# Designing an antibody against a DUF2188 domain-containing protein

Target, a DUF2188 domain-containing protein from Enterobacterales: MVQYNDGKTVSIQSDGWYGLDSLQKTADAACKQYGKSKATYTHSANANPHLPTGTGVQNTMWECE

Starting antibody Fv, with heavy (HC) and light (LC) chains each numbered sequentially: VH: EVQLVESGGGVVQPGGSLRLSCAASGFTFSLSGMHWVRQAPGKGLEWVSVIMSNGSTKYYADSVKGRFSISRDDSKNSLYLQMNSLRTEDTALYYCAKGVEARYGDIYFHLSAMDVWGQGTTVTVSS VL: QSVLTQPPSASGTPGQRVTISCSGSSSNIGDHEVNWYQQLPGTAPKLLIYSNNNRPSGVPDRFSGSKSGTSASLAISGLQSEDEADYYCAALDNSSTLVFGGGTKLTVL

Predicted structure:
Amino acid sequence: MVQYNDGKTVSIQSDGWYGLDSLQKTADAACKQYGKSKATYTHSANANPHLPTGTGVQNTMWECE
Amino acid sequence: EVQLVESGGGVVQPGGSLRLSCAASGFTFSLSGMHWVRQAPGKGLEWVSVIMSNGSTKYYADSVKGRFSISRDDSKNSLYLQMNSLRTEDTALYYCAKGVEARYGDIYFHLSAMDVWGQGTTVTVSS
Amino acid sequence: QSVLTQPPSASGTPGQRVTISCSGSSSNIGDHEVNWYQQLPGTAPKLLIYSNNNRPSGVPDRFSGSKSGTSASLAISGLQSEDEADYYCAALDNSSTLVFGGGTKLTVL
């Protein structure tokens, strides 16, 4: 689910079931709300920073082009 | 060594119930998503269900929704499948499978891939 | 009625390159990653390829995967007799479920 969108940076939370291909369409759609055409994945971080890295819900970060 | 051992299969009449168990060892069970996959005799693989490491996020194949319930007990390193209202088409070998753990650079996003499988437990639904 | 379509069989001779296709739709392969499994006779499946084209540790590099549009392909180069098995593709779909192909029986002549 999209957590942040300012038309430059998009953040999408994932429970790990969906991979980056799965999230690409959602990220592109978020960028299109601001007149951009495509999102590029940059990195991920735990939504809960107290869990071991790569466990739990992840925030995926994307840049709009 | 990662190991998954299924149990609880048997013969049951249509409309009956069974509870399958899967005992896990050799990895941090509480951090892994866990799956059930079945294979009818002479047929291909059919995914049944997943439970995420949080123990509350669950997905089911349409063929079993409302009839099957997946659960886990992290203190016992165990995965369960409660099967109710069984039908003859549920006859299959039921595998327990571990989702791929996050690894450096490939993070978390591989839970739909199943890297370790048990040997399976047989469920037969017949009159 | 598998959601993902694979040829029911494939064959090759030792040393050859064989490909196995997996055809889906925009709601599965088009939107989601593809995994591949090998099932040797009488055994549980083994993960062969994940996230379209990645090999788990211990899988030889003669196995490779690719995805284009709504289709995926598994390639096996340098075919060996121990590659005789059933092969399954798998992907998520937009309904939050996982779907398998019908499987391809590979015979090594």

Every structure and effect on binding here is a computed guess, presumably a reasonable one, and not a measurement.

## Round 1

Q: HC E101 has no steady target contact, and HC H110 only grazes target G16. Is the HC E101R, HC H110S variant predicted to out-bind the starting design?

A: Yes, and it becomes the reference, the best design so far, on which further mutations are made. HC R101 and HC S110 hydrogen-bond to the target backbone at T53 and W17, respectively. Arginine's reach and serine's small hydroxyl-bearing side chain may both help seat the CDR-H3 loop.

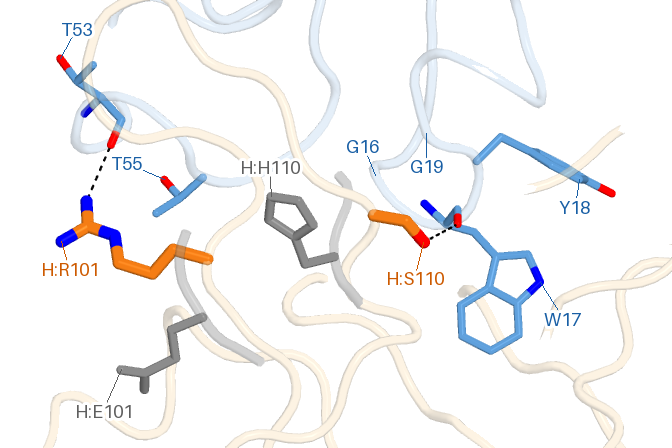
HC E101R and HC H110S near target W17 and T53, with old side chains gray, new ones orange and target residues blue. Only one of the repeated predictions is pictured each time, with dashes for its possible hydrogen bonds; the text counts only contacts that most of the models share.

## Round 2

Q: The HC D106 backbone hydrogen-bonds to target Y41. HC Y108 bonds to target S14 and Y18 and lies against G19, L20, Q58 and T60. True or false: HC D106W with HC Y108K strengthens predicted binding.

A: False; it gets weaker. HC W106 reaches target G16, G54 and Q58, but HC K108 keeps only L20. Lysine probably cannot replace the ring's broad packing.

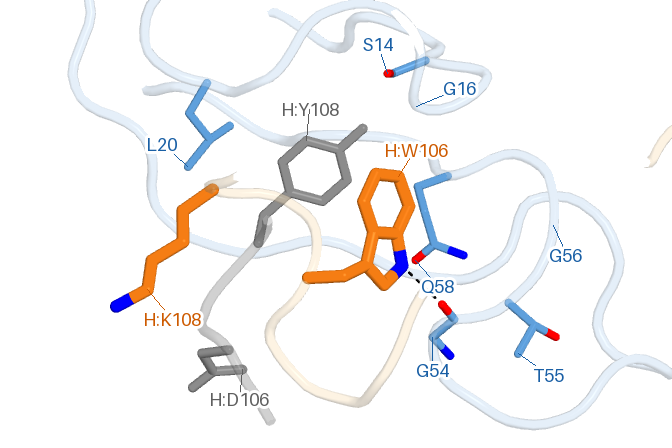
HC D106W and HC Y108K near target G16, L20 and Q58.

## Round 3

Q: HC A102 shares a backbone hydrogen bond with target G54. LC E33 bonds to target S22 and the backbone of L20 and D21. Is the HC A102L, LC E33V variant predicted to bind more strongly?

A: No, it appears to bind far more weakly and cannot be placed reliably on the target. Valine removes a like charge beside target D21, but losing glutamate's hydrogen bonds may cost more. HC A102L could also contribute.

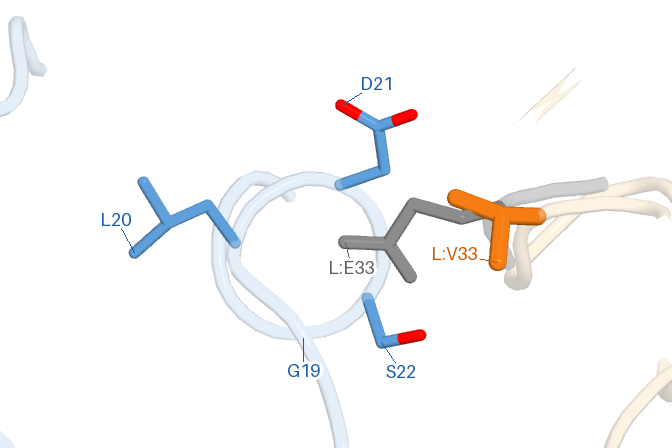
LC E33V beside target G19, L20, D21 and S22.

## Round 4

Q: HC S112 rests against target W17, while LC E33 holds target L20 to S22. How does the HC S112E, LC E33D variant stack up against the reference on predicted binding?

A: Far behind it, with no trustworthy structure to inspect. Aspartate may be too short for glutamate's bonds, or a new charge beside target W17 may be costly.

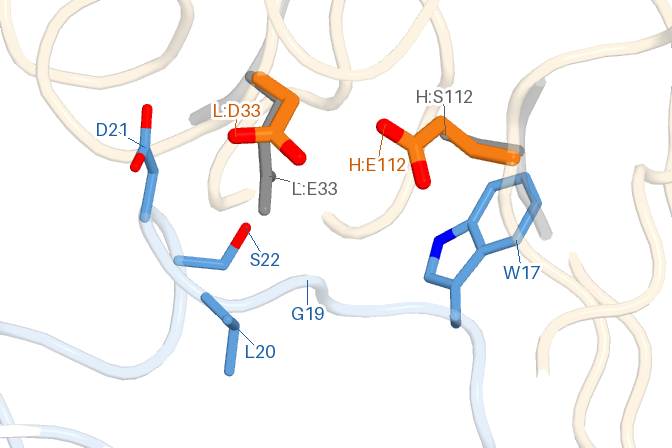
HC S112E and LC E33D, overlaid on the reference pose near target W17 and D21.

## Round 5

Q: HC L31 touches target P52 and T55, HC G99 has no steady contact, and HC F109 brushes target G16. Are HC L31Y, HC G99A and HC F109I together harmful or helpful to the modelled complex?

A: Helpful, and all three enter the reference. HC Y31 extends the packing to target L51, while contacts at the other two positions are unchanged. The larger ring is a plausible cause, though the others may help by shaping CDR-H3.

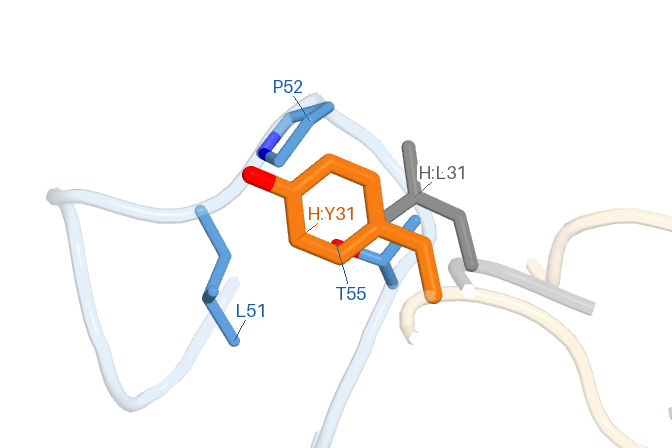
HC L31Y beside target L51, P52 and T55.

## Round 6

Q: HC R103 contacts target S44 and T53, LC D31 forms a salt bridge with target K25, and LC E33 bonds around target D21. Do HC R103N, LC D31F and LC E33R improve predicted binding, or are they a liability?

A: They are a large liability, and the binding pose becomes uncertain. Arginine might seem to suit acidic target D21, but it cannot accept hydrogen bonds as glutamate does. Phenylalanine also cannot form the salt bridge.

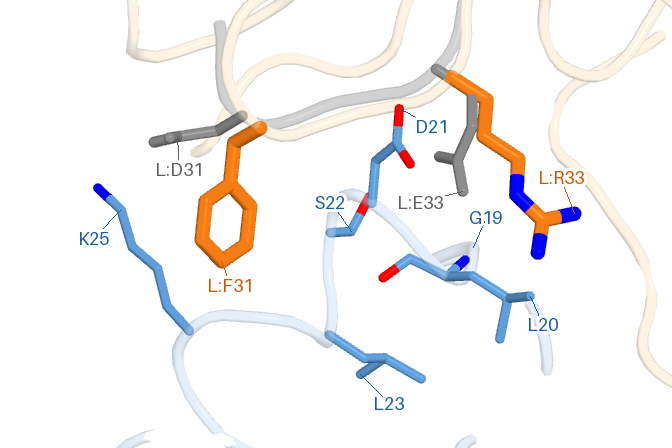
LC D31F and LC E33R, overlaid on the reference pose near target D21 and K25.

## Round 7

Q: HC A99 has no steady contact, and HC S110 bonds to the target W17 backbone. Can the reversions HC A99G and HC S110H be expected to out-bind the reference?

A: No, they fall short. HC H110 leans on target G19 and lacks serine's bond. That loss is a likely cause, although glycine may also loosen the loop.

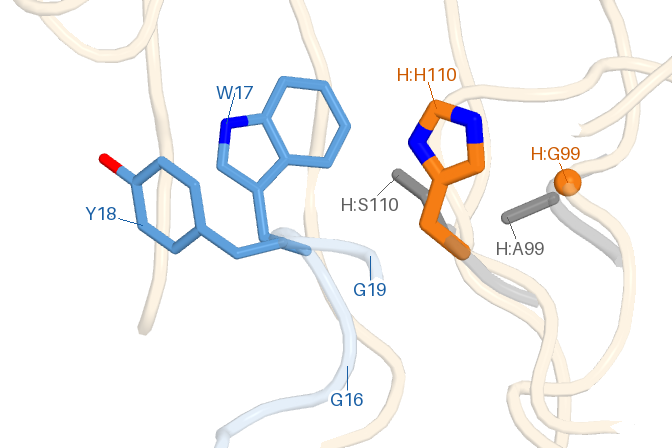
HC A99G and HC S110H with target W17 and G19.

## Round 8

Q: HC Y59, HC L111 and LC L92 all touch target W17, and also contact target D15, G16 and Y18, respectively. True or false: HC Y59D, HC L111Y and LC L92E strengthen predicted binding.

A: False; it gets much weaker. HC Y111 adds bonds to the target backbone at G54 and G56, and LC E92 stays in contact, but HC D59 and HC W47 no longer touch target W17. Acidic groups probably make poor neighbors for its largely nonpolar ring.

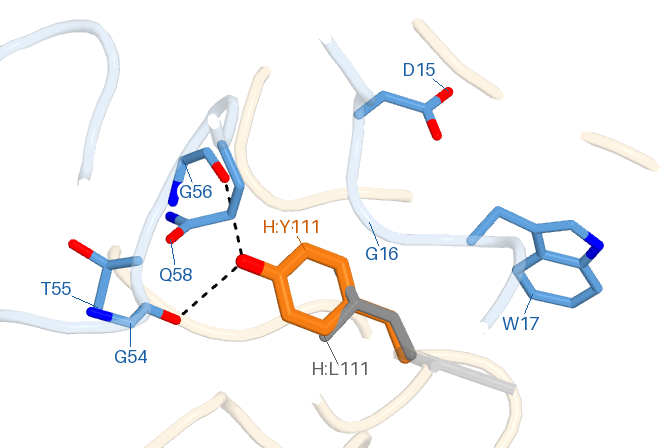
HC L111Y near target G16, G54 and G56.

## Round 9

Q: HC Y59 bonds to target D15, HC Y108 spans target G19, L20, S44, Q58 and T60, and LC L92 touches target W17 and Y18. Is the HC Y59F, HC Y108P, LC L92V variant predicted to bind more strongly?

A: No, it appears weaker. HC F59 touches target W17 but lacks the hydroxyl for D15. HC P108 covers target L20, L23 and Y41, and LC V92 keeps the same partners. The missing bond and narrower packing may both matter.

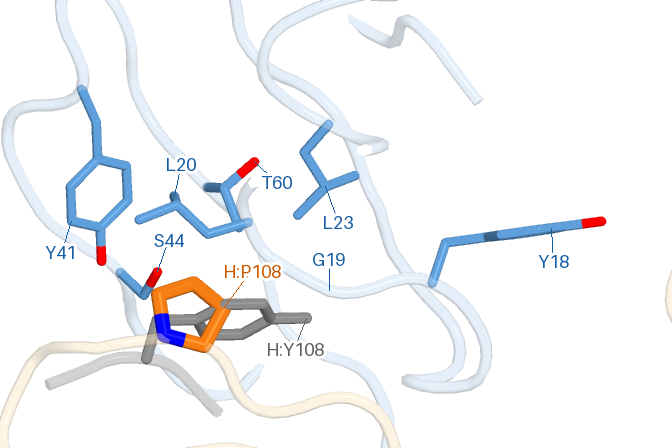
HC Y108P near target L20, L23 and Y41.

## Round 10

Q: HC Y31 covers target L51, P52 and T55, HC R101 bonds to the target T53 backbone, and HC I109 skims target G16. How does the HC Y31F, HC R101Q, HC I109P variant compare with the reference on predicted binding?

A: It falls behind. HC P109 meets target G54 and Q58, but HC F31 keeps only P52 and HC Q101 has no steady contact. The hold on this target loop probably slackens.

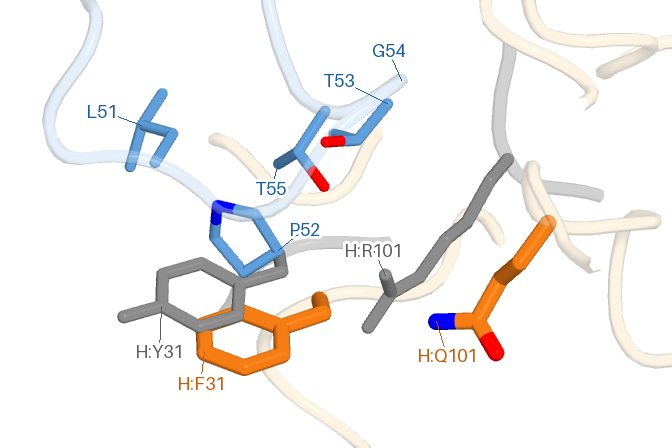
HC Y31F and HC R101Q near target P52, T53 and T55.

## Round 11

Q: HC R101 lies along target T53 to T55, and HC Y108 covers the patch around target L20 and Q58. Are HC R101V and HC Y108T harmful or helpful to the modelled complex?

A: Harmful. HC V101 only grazes target G54. HC T108 keeps target L20 and bonds to Y41 and S44, but the shorter side chains apparently give up more than they gain.

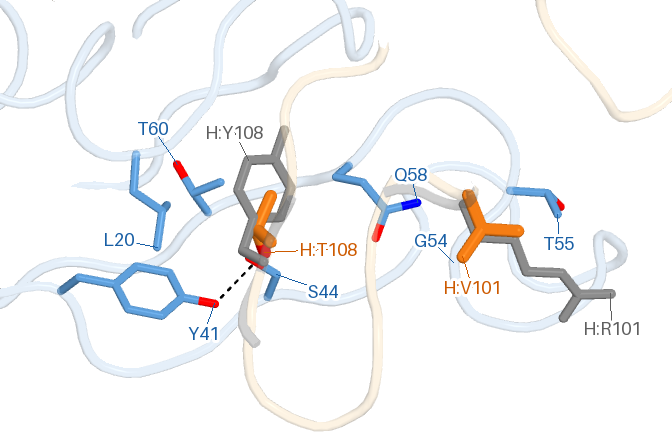
HC R101V and HC Y108T near target L20, Y41, S44 and G54.

## Round 12

Q: HC R101 and HC S110 bond to the target backbone at T53 and W17. Do HC R101Y and HC S110M improve predicted binding, or are they a liability?

A: They are a severe liability. No dependable pose emerges, so disruption of those bonds is only a plausible explanation.

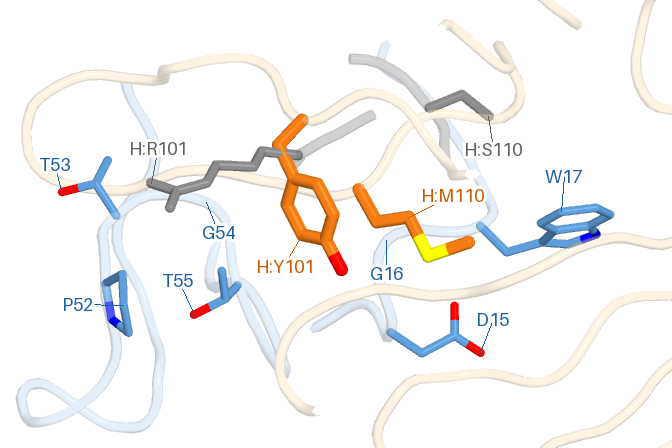
HC R101Y and HC S110M, overlaid on the reference pose near target W17 and T53.

## Round 13

Q: HC Y31 and HC R101 hold the target loop from L51 to T55, while HC L111 shares a backbone bond with target G16. Is the HC Y31N, HC R101Q, HC L111P variant expected to out-bind the reference?

A: No, it falls short. HC N31 keeps only target T55, and HC Q101 hardly reaches the loop. HC P111 touches target G16 and W17 but, lacking a backbone NH, is a poorer bonding partner and loses the bond. Any of these losses could contribute.

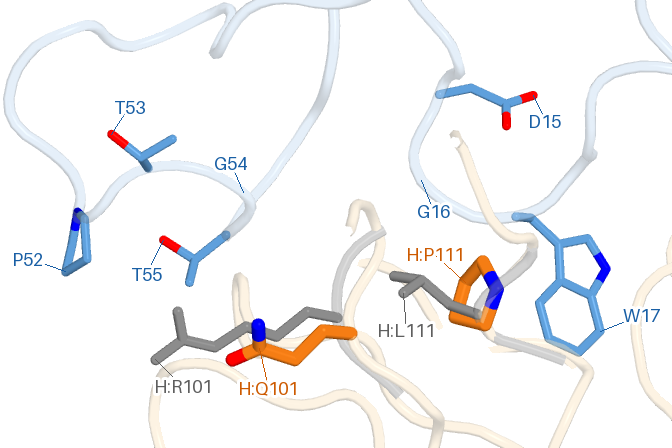
HC R101Q and HC L111P near target G16, W17 and T53.

## Round 14

Q: In CDR-L3, LC L92 rests on target W17 and Y18, and LC T97 has no steady contact. True or false: LC L92H with LC T97N strengthens predicted binding.

A: True, and both join the reference. LC H92 keeps the packing and adds a hydrogen bond to the target W17 backbone. Histidine's flat, polar ring probably suits both jobs. LC N97 makes no steady contact, though an indirect effect is possible.

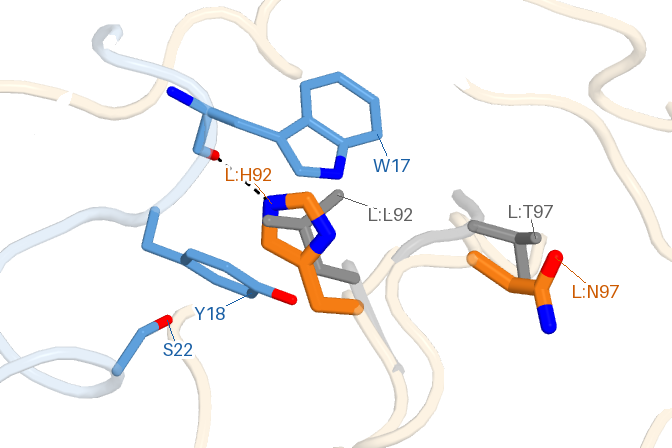
LC L92H and LC T97N with target W17 and Y18.

## Round 15

Q: HC H35 touches target W17, HC L111 bonds to target G16, and LC D31 pairs with target S22 and K25. Is the HC H35G, HC L111I, LC D31W variant predicted to bind more strongly?

A: No, it appears far weaker. HC G35 loses target W17, HC I111 makes only glancing contacts, and LC W31 touches target K25 without the salt bridge. Several anchors seem to weaken at once.

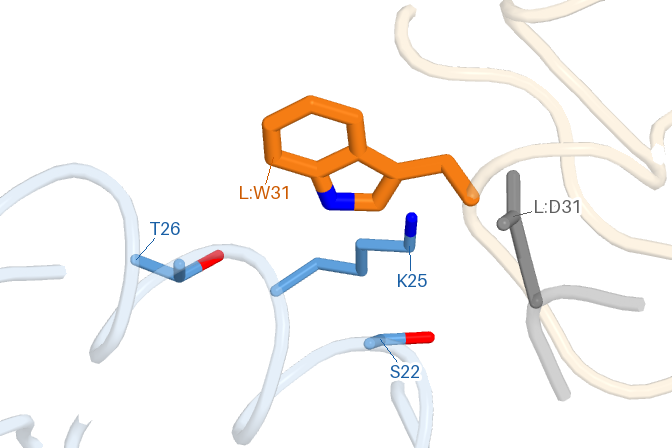
LC D31W beside target S22 and K25.

## Round 16

Q: HC R101 hydrogen-bonds to target T53 and T55, and HC L111 sits on target G16. How does the HC R101Y, HC L111F variant stack up against the reference on predicted binding?

A: Far behind it. HC F111 keeps its backbone bond and also reaches target D15, while HC Y101 merely rests on target T55. Losing arginine's bonds is the likelier cause, although the contacts do not fully explain so large a drop.

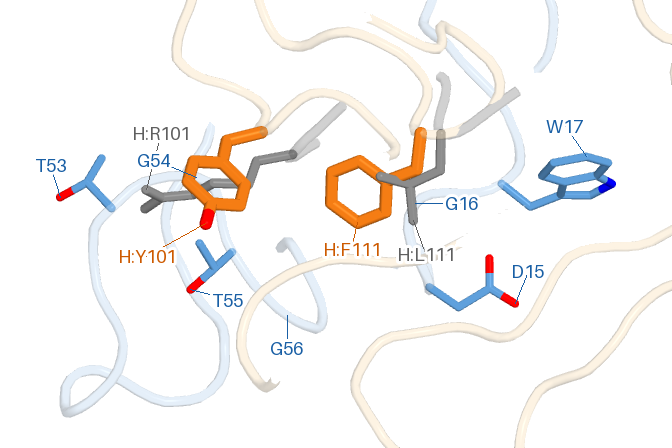
HC R101Y and HC L111F near target D15, G16 and T55.

## What the predictions favor

The best design is the round 14 variant, predicted to bind far better than the start. It carries HC L31Y, G99A, E101R, F109I and H110S, plus LC L92H and T97N.

Final sequence: VH: EVQLVESGGGVVQPGGSLRLSCAASGFTFSYSGMHWVRQAPGKGLEWVSVIMSNGSTKYYADSVKGRFSISRDDSKNSLYLQMNSLRTEDTALYYCAKAVRARYGDIYISLSAMDVWGQGTTVTVSS VL: QSVLTQPPSASGTPGQRVTISCSGSSSNIGDHEVNWYQQLPGTAPKLLIYSNNNRPSGVPDRFSGSKSGTSASLAISGLQSEDEADYYCAAHDNSSNLVFGGGTKLTVL

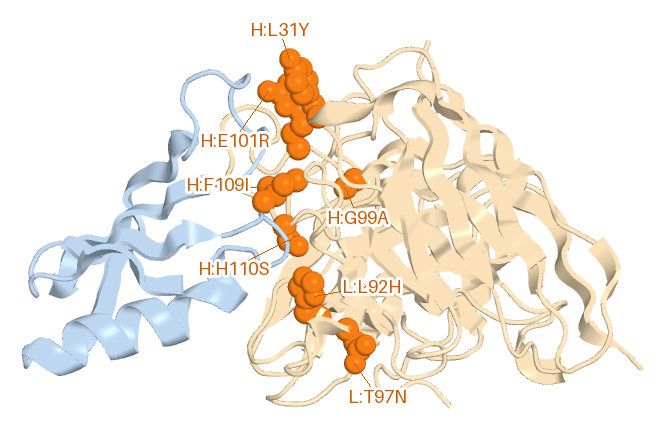
The final complex, with the target pale blue, the binder pale orange and the mutated side chains as orange spheres.

Because the mutations come in groups, preferences at single positions are inferences. The predictions favor enclosing target W17 with uncharged side chains: HC H35, W47, V50, M52, Y59 and S112, and LC H92 and L98. Small, polar HC S110 and the ring of LC H92 also bond to its backbone, while HC L111 sits on neighboring target G16.

Around this center, they favor a broad aromatic at HC 108 over target L20 and Q58. The target loop from P52 to T55 suits tyrosine at HC 31 and a long hydrogen-bond donor, arginine, at HC 101. The target helix suits acidic partners, with LC E33 accepting hydrogen bonds at its start and LC D31 pairing with target K25.

They disfavor new acids or cavities beside target W17, bulk at HC 110, smaller residues at HC 108, and replacing HC R101, HC L111, LC D31 or LC E33, even though LC E33 sits beside a like charge.